Designing a minibinder against a bacterial OmpA-like domain-containing protein

The binder covers a helix bearing arginines and tyrosines, along with neighbouring strands, on a bacterial OmpA-like domain-containing protein. All structures and binding effects here are computed, and none has been measured.

Target sequence: MDRRVEILVEERSMEEFLKGFLPRILPDGFSLGFNCFIHAHEGKQHLMKMLPNRLRAYQYYPLEVFLIVIHDQDSADCLEVKARIQKIISENAPRLPHLIRIACRELENWYIGDLAAVEQLYPASKSAKLSKKAKFRNPDLLTGSDELKMMTKEFSKISCARKIASIIQIDGNKSVSFGHFVSGIRRILGR

Starting binder, 64 residues: MPKTYEEYLKEVEKEAEKGSLSAQIKAGILDMNPDEELPDEELIRKYSKEADEVIEEAERRERR

Backbone model:
């Protein structure tokens, strides 16, 4: 079966991260630019607003489309964010196969789930040894961008996304939401 | 003088608000923050080509 994967993300930094990361976990038969496409937006409001028209378009693609929506939690309730996206999908494309994943609290939380990778990218941060501190045992409770700014002045969202994507460890990341993202992708596309 | 991607999208969105299925499909495909590595003219052409293929399929199904 010919398959097209459409990956909708809130902003450019997630797109840059996925460009570097997804090739490391996509199963045979899926590749970026061939049958997997990432689309960045101008934030959560933009993504939610455009979604109905995008869903209508997917009904007419000549291939079966599988939709992946990746959305930051920020300060909201994960279940409420997921339910809102699910409602829009159900109203506009009720039969569309899809996956919704929430990054808790934001993309940068996935990075601080691997402080050794952070130190490899930013040696002056000396962040690898912070992995033993209690607060970093559950990085999904932190604000990842704030933590990175405290660790190094070199941090920038786009540059970090591009560089860490190729080195962040796939297994053993302390962010539960990163683990859910990886396992969700492998389960849905591994067939 | 050449239209930006954003200016072009706004034109398509106005047509989509009028209820045209073709314009709604095109707006849905174009309404994102595209890869900045290409000039706007190339981005418009690239995603309009994708949209036209989808619209053609929609029109084919409606003729049935």
């Amino acid at each position: 079966m010919d398959r097209r994967v459409e990956i909708l993300v809130e902003e450019r930094s997630m797109e840059e991260f996925l460009k570097g990361f997804l090739p490391r976990i996509l199963p045979d038969g899926f590749s970026l630019g061939f049958n997997c496409f990432i689309h960045a937006h101008e934030g959560k409001q933009h993504l939610m607003k455009m979604l109905p028209n995008r869903l209508r378009a997917y009904q007419y693609y000549p291939l079966e489309v599988f939709l992946i929506v990746i959305h930051d939690q920020d300060s909201a309730d994960c279940l409420e964010v997921k339910a809102r996206i699910q409602k829009i999908i159900s109203e506009n494309a009720p039969r569309l196969p899809h996956l919704i994943r929430i990054a808790c609290r934001e993309l940068e939380n996935w990075y601080i789930g691997d402080l050794a990778a952070v130190e490899q990218l930013y040696p002056a941060s000396k962040s690898a040894k912070l992995s033993k501190k209690a607060k970093f045992r559950n990085p999904d409770l932190l604000t990842g961008s704030d933590e990175l700014k405290m660790m190094t002045k070199e941090f920038s969202k786009i540059s970090c996304a591009r560089k860490i994507a190729s080195i962040i460890q796939i297994d053993g990341n302390k962010s539960v939401s990163f683990g859910h993202f990886v396992s969700g992708i492998r389960r849905i596309l591994g067939r | 003088m050449p239209k930006t991607y954003e200016e072009y999208l706004k034109e398509v969105e106005k047509e989509a608000e009028k209820g045209s299925l073709s314009a709604q499909i095109k707006a849905g495909i174009l309404d994102m923050n595209p890869d900045e590595e290409l000039p706007d003219e190339e981005l418009i052409r690239k995603y309009s080509k994708e949209a036209d293929e989808v619209i053609e399929e929609a029109e084919r199904r409606e003729r049935r």

Initially, the binder's second helix lays L21, I25 and I29 across target A57, Y60 and Y61. Its third helix adds V54, A58 and R61 against target Y60. Each round mutates the best design so far, called the reference, and is judged against it. Mutations carry forward only when the reference changes.

Round 1. Q24S, E53K and I55V give a poorer predicted binder. Binder Q24 only grazes target N53 and R56, whereas serine hydrogen-bonds to that arginine. The other two positions, in helix 3, have no steady target contact. Elsewhere, binder L21 leaves target Y60, and I29 and N33 lose backbone hydrogen bonds while D31 gains one. The losses may outweigh the gains.

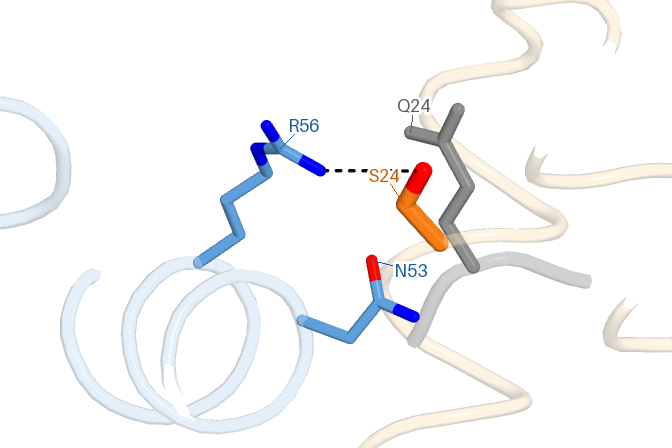
Q24S beside target N53 and R56, with the old side chain gray, the new one orange and target residues blue. Dashes in these pictures mark polar contacts in a single prediction; the text follows the consensus of the predictions, so the two can differ.

Round 2. L21Y, Q24S and R64Q are predicted to strengthen binding, and this becomes the reference. The pose shifts: position 21 trades target Y60 for R56, plausibly because an aromatic ring lies well against arginine. Binder S24 hydrogen-bonds to target N53 and R56, binder E17 gains a salt bridge to target K49, and terminal Q64 stays off the interface. Given round 1, serine's value seems to depend on its company.

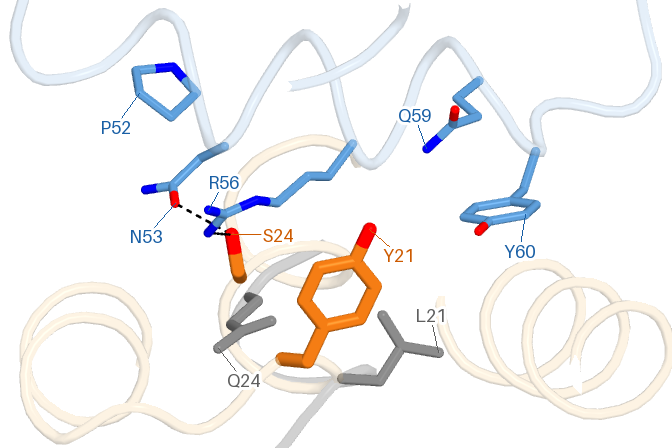
Q24S and L21Y with target N53, R56 and Y60.

Round 3. Y21W with D31A is predicted to be harmless but no improvement, so the reference stays. Tryptophan rests on target Y60 instead of R56. Alanine gives up aspartate's salt bridge and packing with target R54, but the backbone hydrogen bonds to target H39 and R54 survive, which may cushion the loss.

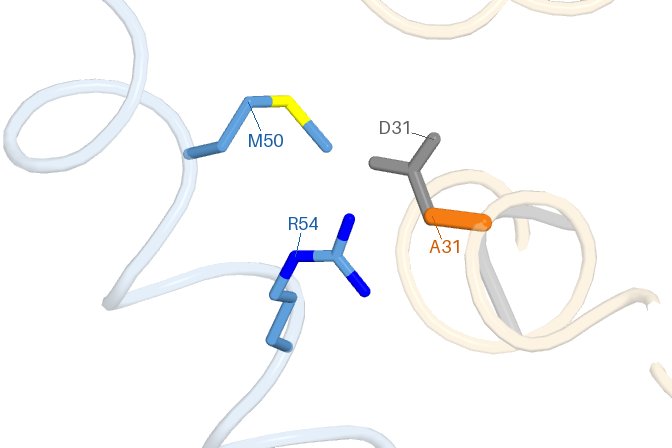
D31A near target M50 and R54.

Round 4. Y21W with N33Q is predicted to be very damaging. Tryptophan again moves from target R56 to Y60, while position 33, previously without a steady partner, just reaches target R4. Round 3 casts suspicion on N33Q, although D31A is absent this time too. The contacts do not explain so large a drop.

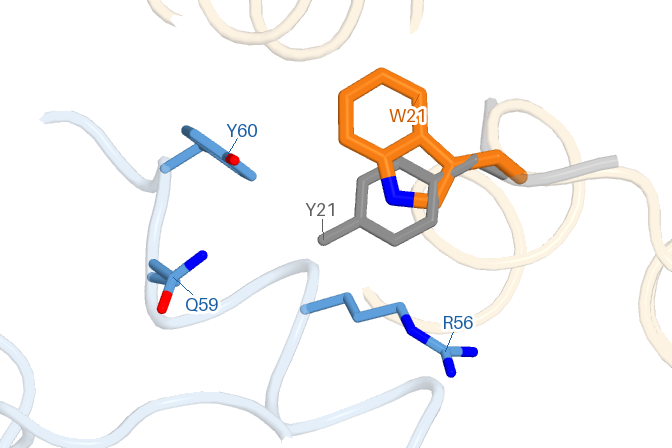
Y21W with target R56, Q59 and Y60.

Round 5. E13V, G28N, E57P and A58V make a far poorer predicted binder. No reliable complex emerges. Binder G28 sits close to target N53, R54 and A57, where a side chain may not fit, and proline could disrupt helix 3 just where binder A58 meets target Y60. Neither explanation is isolated.

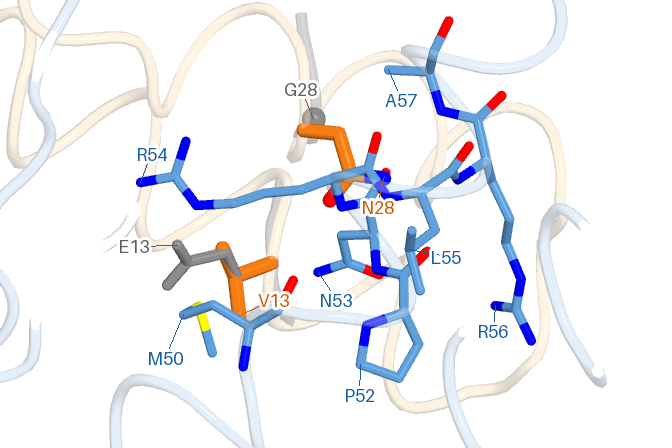
G28N and E13V laid onto the reference pose, near target M50, N53, R54 and A57.

Round 6. A16R, A27L and E57H are predicted to weaken binding greatly. Histidine gains a hydrogen bond to the backbone of target Y60 and packs against target P62. However, leucine only skims target N53, where alanine packed, as does the new arginine. The pose shifts, breaking the bridge to target K49 and pulling binder Y21 and I25 off target R56. The local gain apparently cannot repay this.

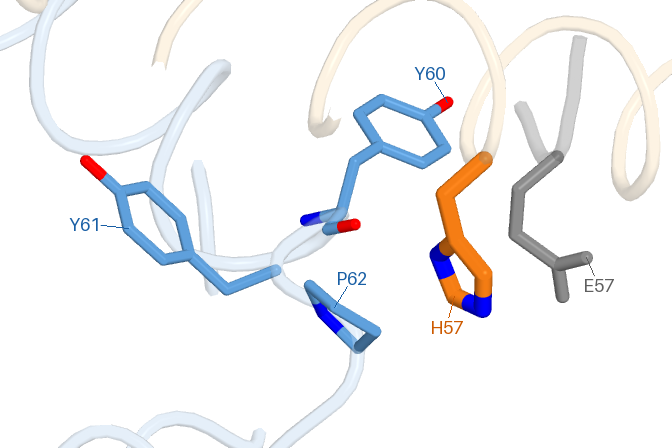
E57H with target Y60, Y61 and P62.

Round 7. N33H and E62L are predicted to be helpful, and both enter the reference. Neither position had a steady contact before. Now histidine, ending helix 2, brushes target R4 and Y61, and leucine in helix 3 brushes target Y60. Extra cover around the tyrosines may help, though such light contacts are a thin explanation.

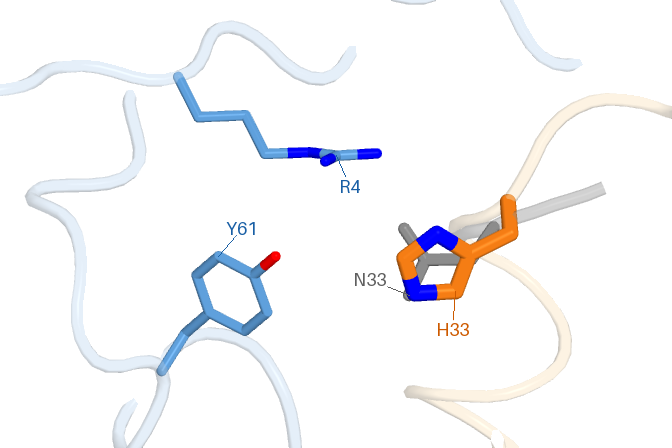
N33H near target R4 and Y61.

Round 8. E13R, Y21M and A27P are predicted to be very harmful. Position 13 still lies against target M50, but methionine keeps only target R56, where the reference tyrosine now also covers target Y60. Proline loosens the contact with target N53 and may distort helix 2. Binder S24 loses its bond to that asparagine, and the bridge to target K49 disappears.

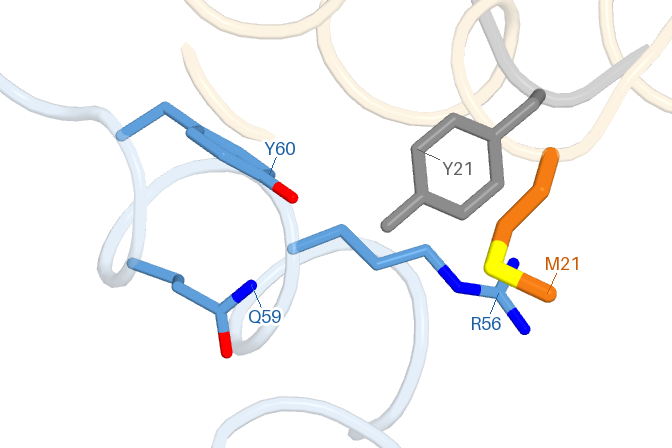
Y21M beside target R56, Q59 and Y60.

Round 9. With Y21L, S24N and V54I, the design is a much poorer predicted binder. It docks differently, with leucine on target R56 and A57 rather than R56 and Y60. Asparagine exchanges serine's bonds to target N53 and R56 for contacts with target R54 and Y61. Isoleucine hardly reaches target Y60, where valine packed. These new contacts probably reflect the whole binder moving.

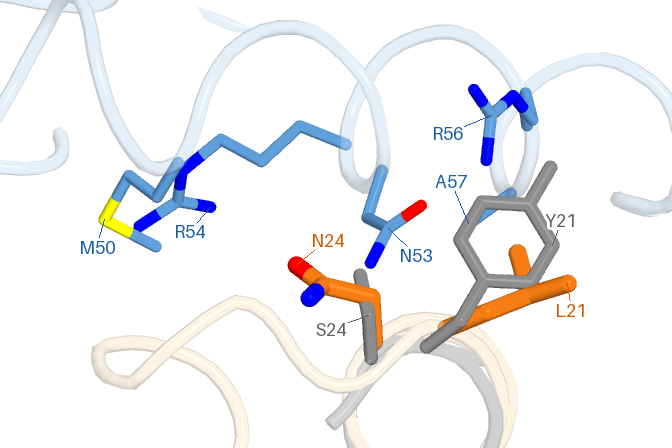
S24N and Y21L near target N53, R54, R56 and A57, with the old binder laid onto the new pose.

Round 10. S24L, D31E and H33I are predicted to weaken binding sharply. The binder cannot be placed with confidence. Leucine cannot reproduce serine's side-chain hydrogen bonds to target N53 and R56, a plausible cause, but position 31 beside target R54 and position 33 beside target R4 change as well.

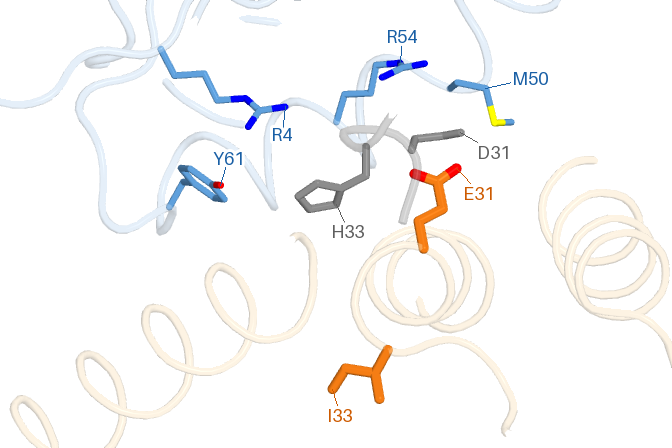
D31E and H33I overlaid on the reference pose, with target R4, M50, R54 and Y61.

Round 11. I29V, D31Q, V54F and R61L are predicted to be highly damaging. Phenylalanine extends from target Y60 to A57, Y61 and P62, and glutamine preserves the contacts with target R54. Yet the shorter V29 loses target Y61, binder L61 scarcely meets target Y60, and binder E50 loses its hydrogen bond to target Y61. The large ring may win its contacts at its neighbours' expense.

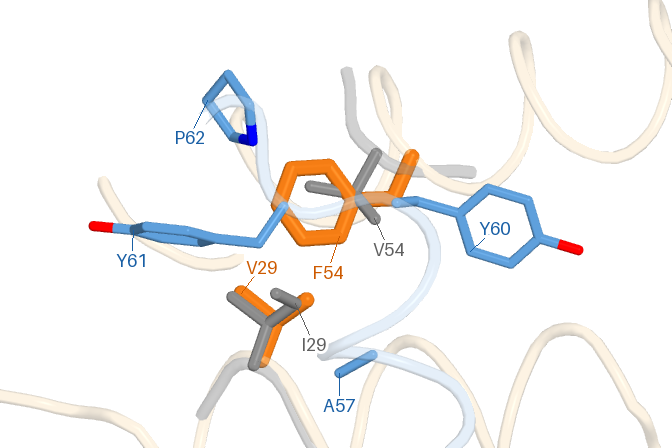
V54F and I29V with target A57, Y60, Y61 and P62.

Round 12. A27M and V54K yield a far poorer predicted binder. There is no dependable pose to inspect. Both mutations lengthen compact side chains that pack on the target, at N53 and Y60 respectively, so crowding is possible, as is the cost of burying lysine's charge.

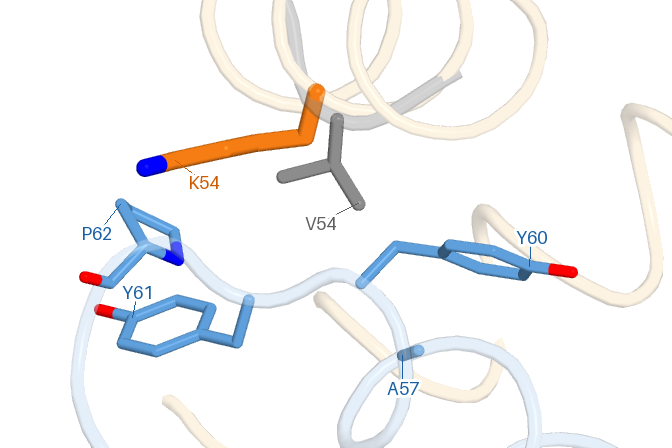
V54K laid onto the reference pose, near target A57, Y60, Y61 and P62.

Round 13. P34F, R61Q and L62F are predicted to be tolerated, leaving the reference unchanged. Loop position 34 loses proline's contact with target F37. Glutamine takes over arginine's packing against target Y60, which F62 touches as lightly as leucine did. This suggests that binder position 61 need not be charged.

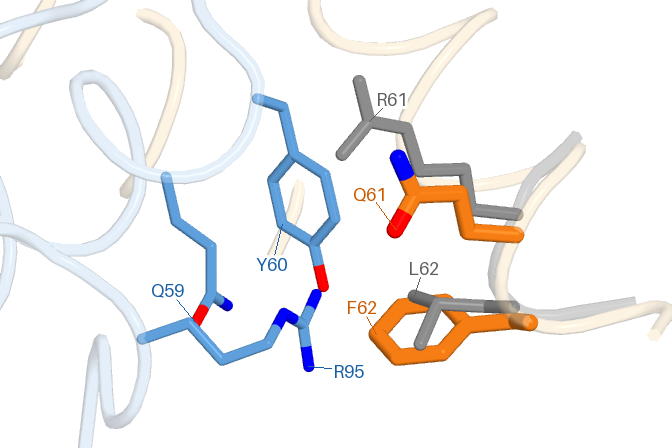
R61Q and L62F with target Q59, Y60 and R95.

Round 14. M32Y plus V54I is predicted to be severely harmful. No convincing pose remains. In the reference, binder M32 nestles among target R4, E6, Y58 and Y61, where a rigid ring may not substitute for a flexible chain. But V54I, beside target Y60, also features in round 9 and could share the blame.

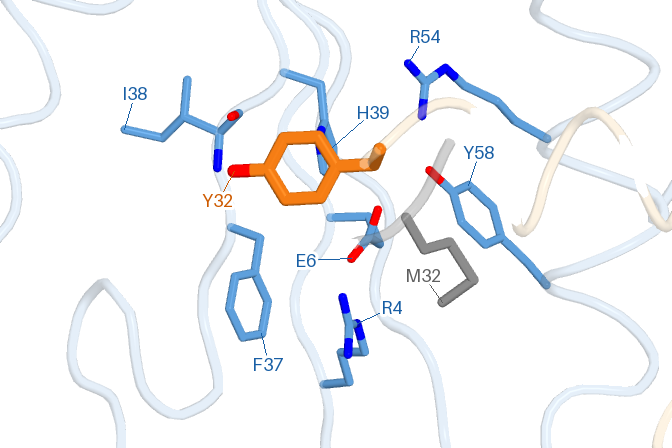
M32Y overlaid on the reference pose, among target R4, E6, H39 and Y58.

Round 15. E13N, G28S, P34E and E57D are predicted to weaken binding substantially. Docking again becomes uncertain. Binder E13 and P34 had rested on target M50 and F37, with binder E57 grazing target Y60. As in round 5, a side chain at binder position 28 may obstruct the target helix, though both rounds also alter positions 13 and 57.

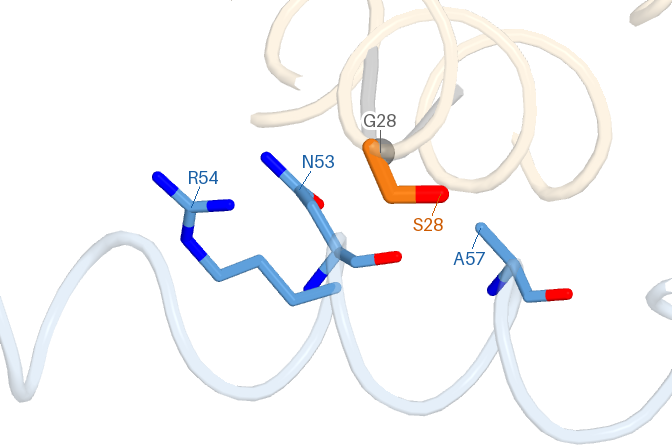
G28S laid onto the reference pose, facing target N53, R54 and A57.

Round 16. D31E, P34K, D35N and R45K are predicted to be advantageous, and all join the reference. Binder D31 had packing and a backbone hydrogen bond with target R54; glutamate keeps the packing and forms a salt bridge instead, perhaps through its longer reach. Binder K34 releases target F37, binder N35 lightly meets target I38, and position 45 stays uninvolved. The bridge is an attractive but unisolated explanation, and D31E now looks less guilty in round 10.

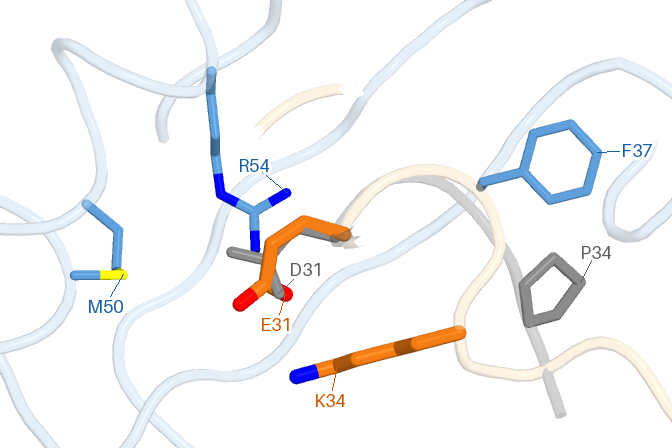
D31E and P34K with target F37, M50 and R54.

Round 17. E31K, A58F and L62M produce a much poorer predicted binder. No trustworthy complex forms. Lysine replaces the partner of target R54 with a like charge, and phenylalanine may crowd target Y60, where alanine fitted and binder L62 made slight contact. Since round 3 tolerated alanine at position 31, repulsion or bulk seems likelier than loss of the bridge alone.

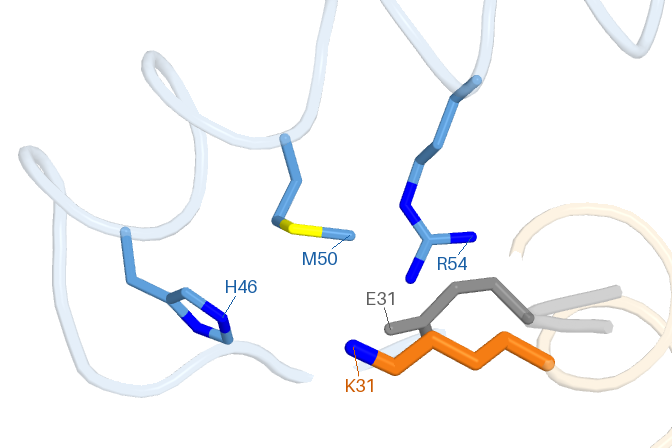
E31K near target H46, M50 and R54.

The best design overall comes from round 16 and carries L21Y, Q24S, D31E, N33H, P34K, D35N, R45K, E62L and R64Q. It is a far better predicted binder than the start, with a confidently modelled interface.

Final sequence: MPKTYEEYLKEVEKEAEKGSYSASIKAGILEMHKNEELPDEELIKKYSKEADEVIEEAERRLRQ

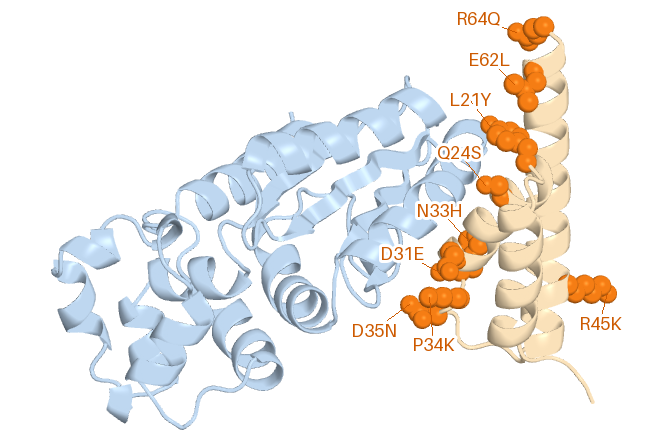
The whole final complex, with the target pale blue, the binder pale orange and side chains differing from the start as orange spheres.

The predictions favor closely fitted cover over target A57, Y60 and Y61, supplied by binder I25, I29, V54 and A58. Binder E50 and R61 add packing and hydrogen bonds there, and flexible M32 reaches the target strand at R4 and E6. Along the target helix, they favor an aromatic residue at binder position 21 by target R56 and Y60, a small hydrogen-bonding serine at 24 for target N53 and R56, and glutamates at 17 and 31 opposite target K49 and R54. Binder positions 34 and 62 appear more permissive.

They disfavor enlarging binder A27 or G28, replacing V54, putting proline in the contacting helices, and facing target R54 with a positive charge. Because every round combines mutations, these preferences are inferences. Overall, the predictions favor keeping both binder helices seated over gaining contacts with one bulky side chain.